The target is a nuclear transport factor 2 family protein from Pseudomonadota.

Target sequence: MSTEVTNAVQSYFAAIDGRHWDKVLSMMHTPFYLDYSSFGAGPGTDLSPGNVLDEWKLLLPGFDATHHQLSPLIIEENGNTATVRAYVTASHQISAAEGGDLWTVYGSYVLGLRKTDGKWRLSSNVFCFKFMTGNMELPAIAQSRAGSQTSTL

Starting minibinder: NEYLKKLFKYRFLANKLFVKKQKKIAKEGKIDDLEYQKSVQKEYLKLIKDYLKAIKSGDEKKIEETIEKLDKFIEELKQ

Folding the sequences together gives this model.
């Protein structure tokens, strides 16, 4: 049912923006295919969800806020699999950052989902970068801030 | 543009290497290595700021100099 797929996708990005890492992990299939090559990452590859989150934890918490706004979802459901296509506007905010406090990325997602044990989980994320606006220093500032926060705690 | 694409290539690569270093520090528990890692991340930020400033200036020679420094930083981080 596409309602369940919609809830899975929207809850996944809301959990990421809320830094609810245990919830994000529970919503991911193993393996998880990640492809951000359109945005400068290496080729798409299968990763464990834990390895994906390790990378995100050293970036995303460095922003004061992140906001992944999705378009209405285009859903293709076939038994225990689904493909979701959506536009995304991802805003990243650091209050009072020198040069401006916003960095916004525009693109689209092709998301794969699998239903196992009655639960829909994200199995892949292909990001198709289009353009961005704002303070281009913000990602590096966020990385520096997140690195300063990631002590033994 | 190609320079902005390269900017984010550095971001992904550096982030992956920072994760690797952070895991090693957590496993080994050495506090001096943690402070060193924080200083390395601040150096990365400075190199990125210099790169962006060079792109804004349009000075091709300055841009190449910042790329060389970033490439060297990445190679040292792999060690």
């Amino acid at each position: 049912m596409s309602t369940e797929v919609t809830n899975a996708v929207q809850s996944y990005f809301a959990a990421i923006d809320g830094r609810h890492w245990d919830k994000v992990l529970s919503m991911m299939h193993t393996p998880f295919y990640l492809d951000y090559s359109s945005f400068g990452a290496g080729p798409g590859t299968d990763l464990s969800p834990g390895n994906v989150l390790d990378e995100w934890k050293l970036l995303l918490p460095g922003f004061d806020a992140t906001h992944h706004q999705l378009s209405p979802l285009i859903i293709e459901e076939n038994g225990n699999t689904a493909t979701v296509r959506a536009y995304v506007t991802a805003s990243h905010q650091i209050s009072a950052a020198e040069g401006g406090d916003l960095w916004t990325v525009y693109g689209s997602y092709v998301l794969g989902l699998r239903k196992t044990d009655g639960k829909w989980r994200l199995s892949s994320n292909v990001f198709c970068f289009k353009f961005m606006t704002g303070n281009m220093e913000l990602p590096a500032i966020a990385q520096s801030r997140a690195g300063s926060q990631t002590s033994t705690l | 543009n190609e320079y902005l694409k390269k900017l984010f290539k550095y971001r992904f690569l550096a982030n992956k290497l920072f994760v690797k270093k952070q895991k090693k520090i957590a496993k080994e528990g050495k506090i001096d290595d943690l402070e060193y890692q924080k200083s390395v991340q601040k150096e990365y930020l400075k190199l990125i700021k210099d790169y962006l400033k060079a792109i804004k200036s349009g000075d091709e020679k300055k841009i190449e100099e910042t790329i060389e420094k970033l490439d060297k930083f990445i190679e040292e981080l792999k060690q």

Nothing here was measured; every structure and outcome is a computed prediction.

Binder F12, in helix 1, packs against target Y36, F39, G40 and A41, while K5 grazes G40 and F18 grazes L58 and Q143. Do K5Y, F12L and F18W make binding tighter, looser or the same? Far looser, in the prediction. L12 loses target Y36 and F39, suggesting that this aromatic patch prefers a ring.

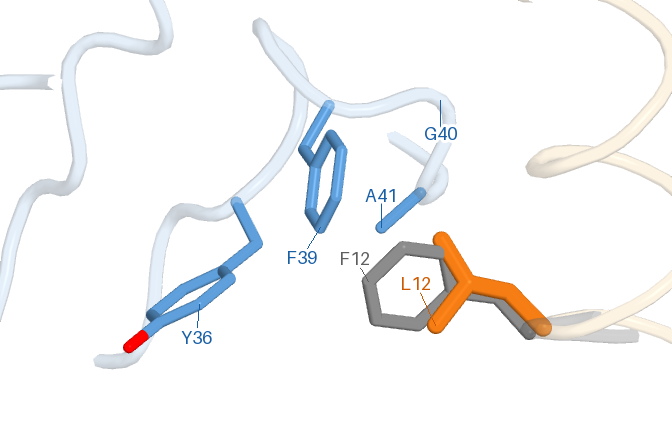
F12L beside target Y36, F39, G40 and A41, with the old side chain gray, the new orange and the target blue. In every panel, a dashed line is a polar contact in that particular model; only those that persist from model to model count as bonds in the text.

Binder L4 touches target M132, and Q37, in helix 2, has no steady partner. With L4Q and Q37F, would binding suffer? No, predicted binding improves, and this becomes the parent sequence. Q4 adds target F129 and a hydrogen bond to M132's backbone, perhaps anchoring the helix end; F37 grazes G147.

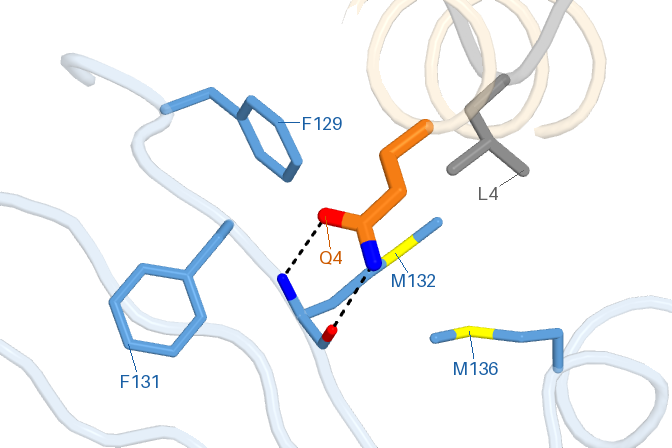
L4Q with target F129, M132 and M136.

Binder Q22 hydrogen-bonds to target T150, Q41 to Q143's backbone, and A26 is free. Would Q22F, A26Q and Q41R make binding worse or better? Neither, by the prediction. R41 adds target S144 and A146, while F22 trades its bond for packing on L58, possibly an even exchange.

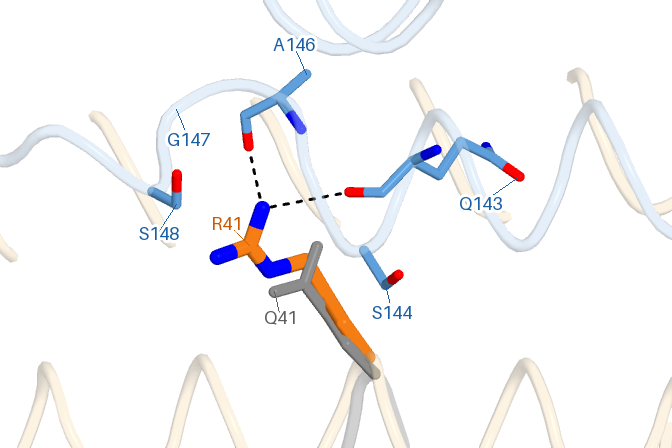
Q41R with target Q143, S144 and A146.

Binder A14 grazes target Q143, L34 touches S151, and I48 packs on A140. Is A14L/L34W/I48R an improvement or a regression? A large predicted regression, with no reliable bound arrangement. All three side chains grow, so crowding is plausible.

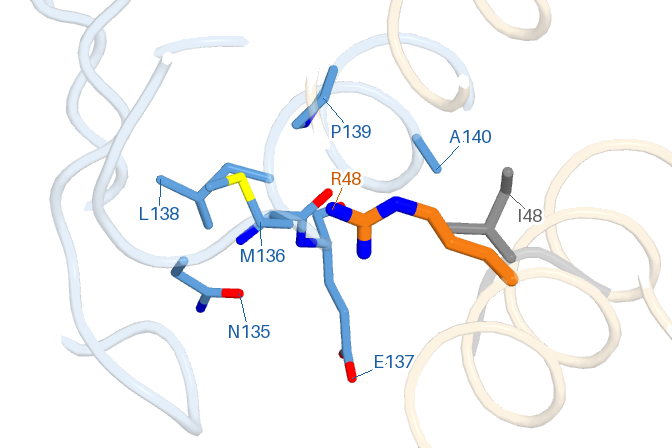
I48R laid onto the parent's pose, near target P139 and A140.

Binder Q4 meets target F129 and M132, K49 meets E137, and F8 fills a hydrophobic patch including F39, W103, F129 and M132. Do Q4H, F8I and K49L loosen the hold? Yes, the modelled hold is much reduced. The binder shifts and I8 keeps only target F39 and M132, perhaps because its branched shape fits poorly.

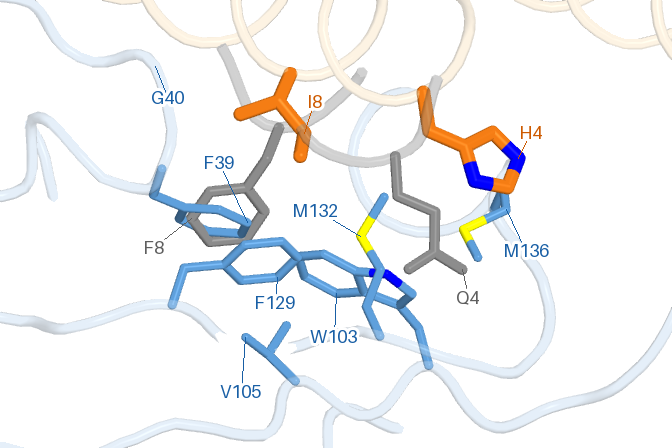
F8I and Q4H with target F39, W103, F129 and M132.

Binder R11 meets target L59, P139 and Q143, Q22 bonds to T150, and I25 is free. Do R11Y, Q22L and I25A damage binding? They don't; predicted binding is stable. Y11 gains target W103, M132 and a bond to M136's backbone, but lost contacts, including helix 2's with A140 and E137, may offset this.

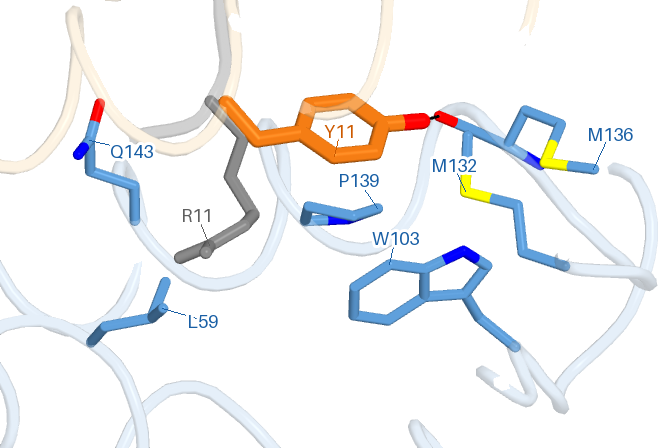
R11Y with target W103, M132, M136 and P139.

Binder Q4 bonds to target M132, K16 forms a salt bridge with E55, and L52 packs on M136 and E137. What is the verdict on Q4K, K16V and L52F? Far looser, the prediction says. No credible complex emerges to show which substitution is responsible.

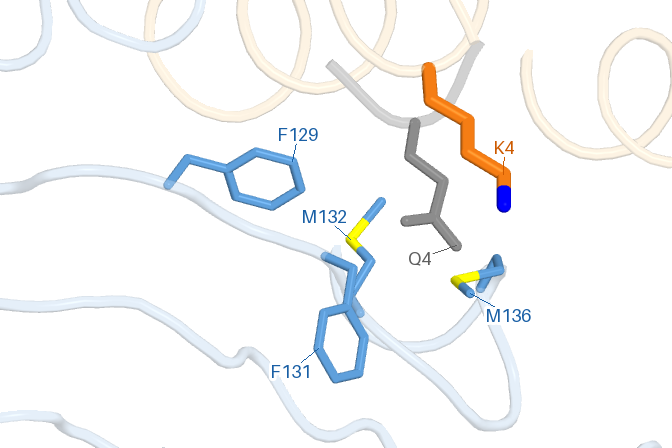
Q4K laid onto the parent's pose, near target F129 and M132.

Binder K16 and K23 pair with target E55 and D54, and Q22 bonds to T150. Would binding suffer with K16W, Q22E and K23I? Yes, predicted binding suffers greatly, leaving no dependable pose. Removing both lysines and adding a negative charge probably suits this acidic stretch badly.

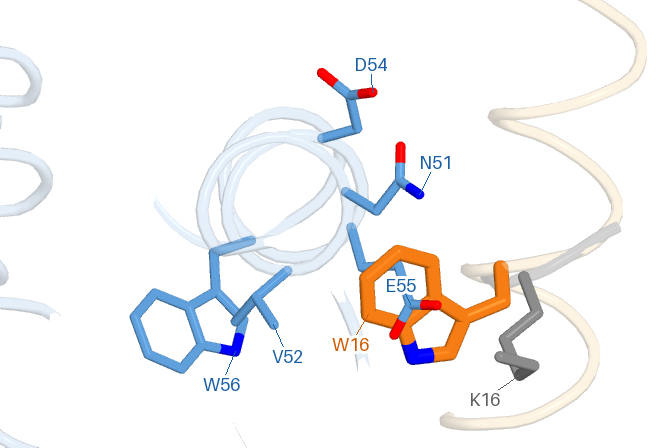
K16W laid onto the parent's pose, near target D54 and E55.

Binder L7 and L52 both touch target M136, L7 also meeting M132 and L52 E137; Q22 bonds to T150. Would L7N, Q22T and L52R be worse or better? Much worse for predicted binding. R52 forms a salt bridge with target E137, but N7 only grazes M136, so lost hydrophobic cover may outweigh it.

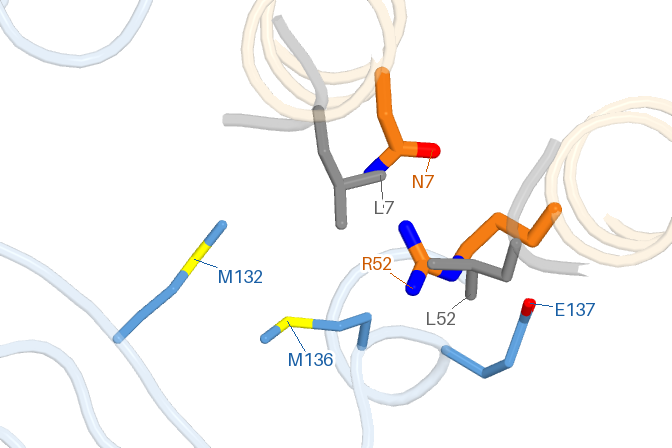
L52R and L7N with target M132, M136 and E137.

Binder Q4, K16 and L52 again meet target M132, E55 and M136, respectively. Does Q4V/K16Y/L52I improve on the parent sequence or regress? Neither; predicted binding is on par. I52 keeps leucine's partners, V4 moves to target M136, and Y16 grazes E55. Apparently Q4's bond and K16's salt bridge are dispensable here.

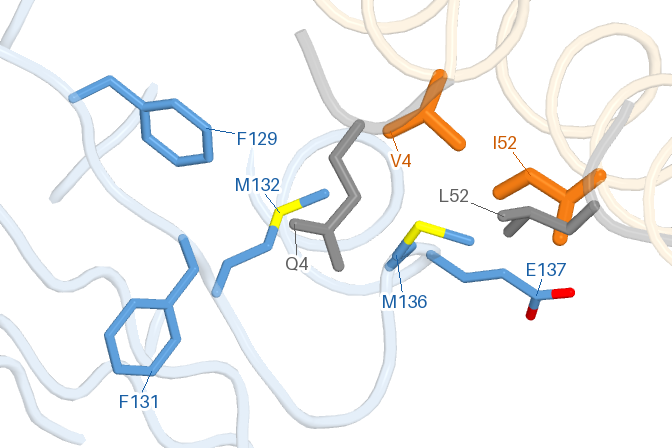
Q4V and L52I with target M132, M136 and E137.

Binder Q4 reaches target F129 and M132, and I48 rests on A140. Do Q4N and I48M reduce the hold? Yes, the computed hold weakens. N4 keeps only packing on target M132, and M48 still meets A140. Since V4 also lacked the hydrogen bond, the contacts leave the cause unclear.

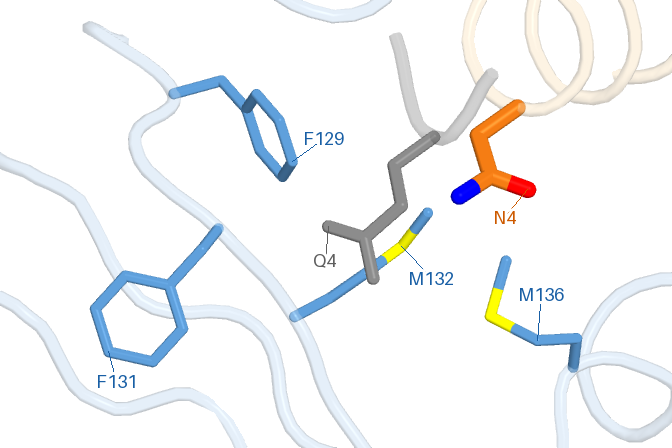
Q4N with target F129 and M132.

Binder R11 touches target L59, P139 and Q143, F12 touches Y36, F39 and A41, and Y44 touches A140. Do R11K, F12Y and Y44D harm binding? They don't; modelled binding holds steady. Y12 keeps those partners, consistent with a ring being what matters, and K11 still reaches target P139.

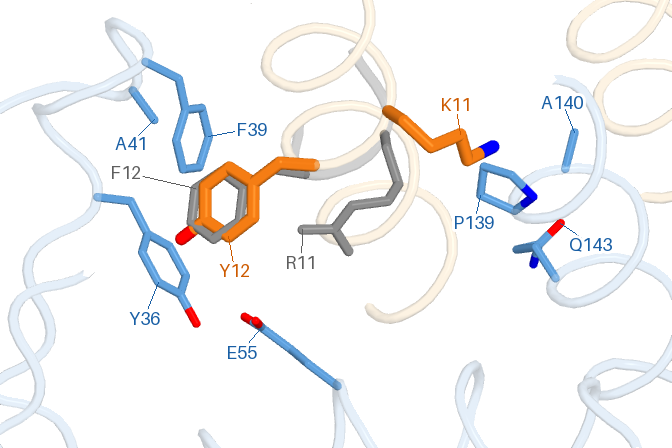
F12Y and R11K with target Y36, F39, A41 and P139.

Binder V19 sits against target D54, E55 and L58, and Q22 bonds to T150. Are V19F and Q22N tighter, looser or the same? Far looser, as modelled. F19 keeps the same neighbours, and N22 moves to target L58. Losing the T150 bond was tolerated before, so bulk at 19 is the likelier cause.

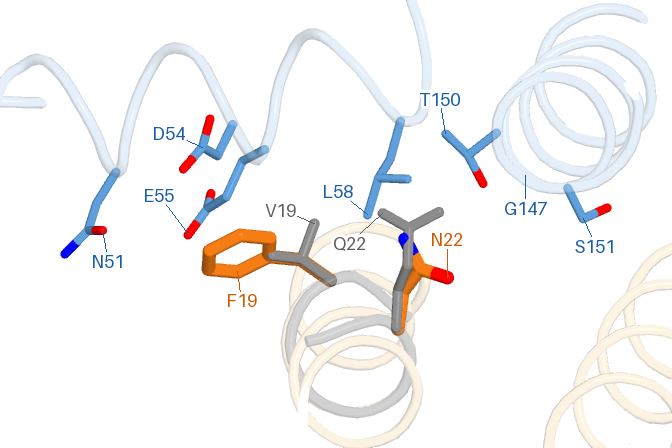
V19F and Q22N with target D54, E55, L58 and T150.

Binder Q4 meets target F129 and M132; R11 meets L59, P139 and Q143. Would binding suffer with Q4D and R11I? No, it is expected to stay level. D4 keeps target M132 and I11 keeps P139 and Q143, suggesting that position 11 needs no charge.

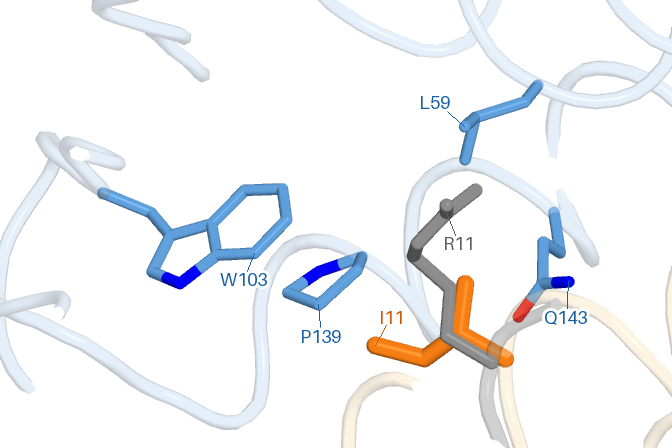
R11I with target L59, P139 and Q143.

Binder F8 fills the patch around target F39 and W103, and R11 lies on P139. Would F8L and R11W make binding worse or better? Neither, in the prediction. L8 retains target F39, W103, F129 and M132, and W11 adds F63 and W103. Position 8 seems able to manage without a ring.

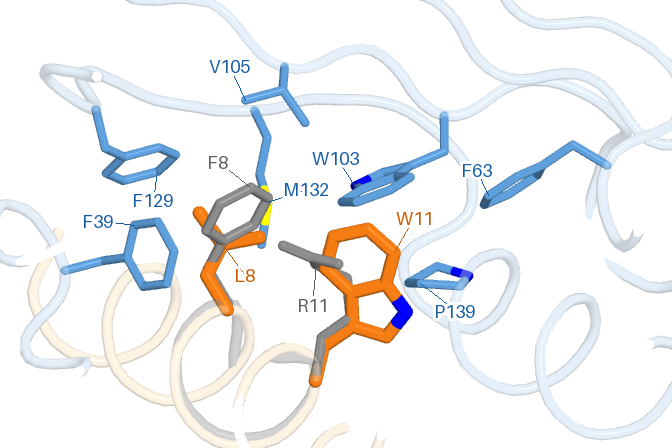
F8L and R11W with target F39, F63, W103 and P139.

Binder N15 hydrogen-bonds to target L58's backbone, and I25 has no steady contact. Is N15E/I25F an improvement or a regression? A predicted regression. F25 finds no partner, while E15 lies against target E55. Other variants shed the L58 bond harmlessly, so charge repulsion is the better guess.

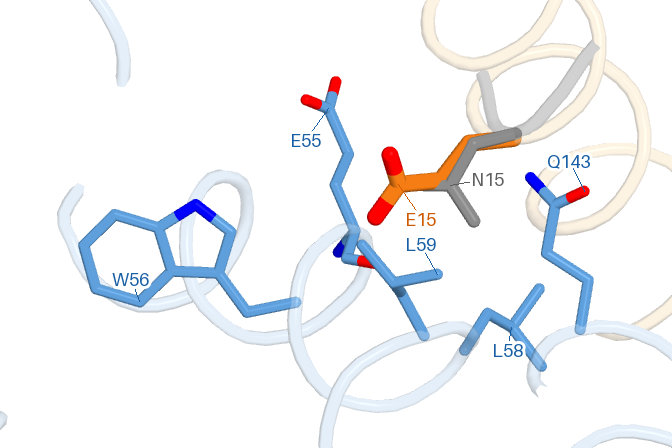
N15E with target E55 and L58.

Binder F8 occupies the patch around target F39, R11 touches L59, P139 and Q143, and L45 covers A140 and I141. Do F8M, R11Y and L45I reduce the hold? No, the predicted hold becomes firmer, giving a new parent sequence. M8 keeps target F39, F129 and M132, I45 keeps both partners, and Y11 reaches W103 and bonds to M136's backbone. R11Y appeared earlier without a gain, so the combination may matter.

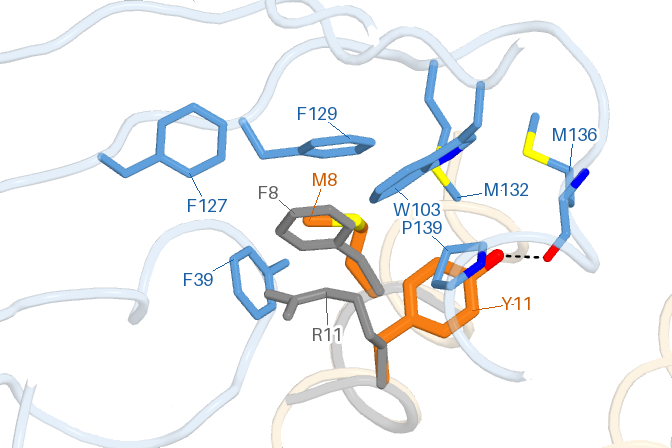
F8M and R11Y with target F39, W103, M132 and M136.

Binder Y44 packs on target A140, while A26 and V40 have no steady contacts. Do A26K, V40A and Y44Q damage binding? They don't; predicted binding improves, and all three carry forward. Q44 keeps target A140 and hydrogen-bonds to Q143, a plausible contribution, though not an isolated one.

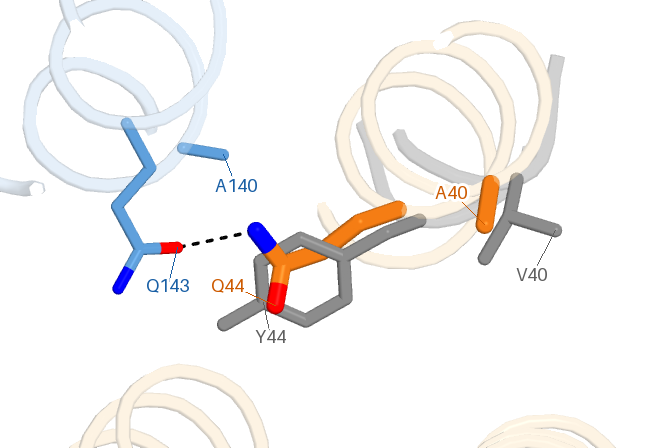
Y44Q and V40A with target A140 and Q143.

Binder K5 now packs on target F39 and F129, I25 on T150 and T152, and K49 forms a salt bridge with E137. Do K5G, I25M and K49Q tighten binding, loosen it or leave it alone? They loosen it greatly, in the prediction. G5 only grazes the rings, M25 loses its partners, and Q49 keeps a hydrogen bond but no charge pairing. Glycine may also weaken the helix.

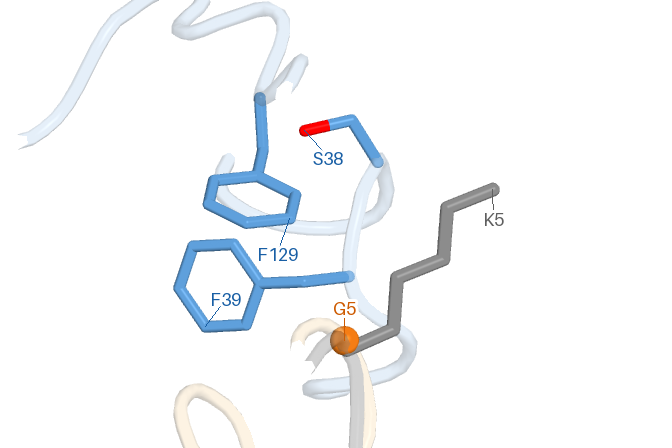
K5G with target S38, F39 and F129.

The best design, predicted to bind far better than the start, carries L4Q, F8M, R11Y, A26K, Q37F, V40A, Y44Q and L45I.

Final sequence: NEYQKKLMKYYFLANKLFVKKQKKIKKEGKIDDLEYFKSAQKEQIKLIKDYLKAIKSGDEKKIEETIEKLDKFIEELKQ

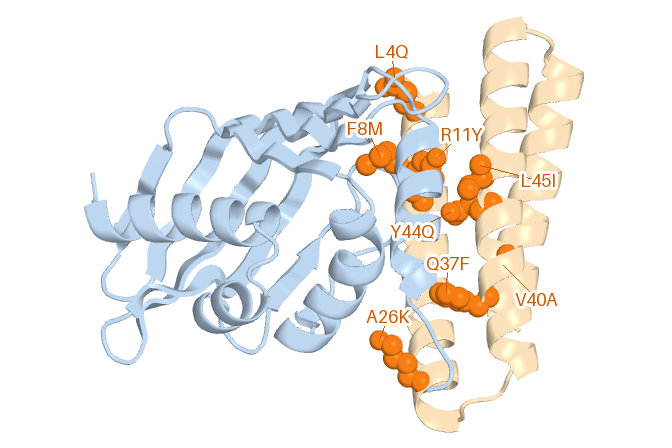
The final complex, target pale blue and binder pale orange, with changed side chains as orange spheres.

The predictions favor a hydrophobic face on helix 1: leucine at binder position 7 and methionine, leucine or phenylalanine at 8 against the target's M132 region, and an aromatic ring at 12 against Y36 and F39. Glutamine at 4 and tyrosine at 11 bond to the target backbone, though both positions accept alternatives. Against acidic target D54 and E55, they favor neutral N15, compact V19 and lysines at 16 and 23.

On helix 2, they favor glutamine at 44 for target Q143, aliphatic residues at 45, 48 and 52 along M136 to I141, and lysine at 49 for E137. They disfavor acidic residues facing target E55, bulk at binder 19, glycine at 5, and polar replacements at 7, 48 or 52, although each of these was tried only alongside other substitutions.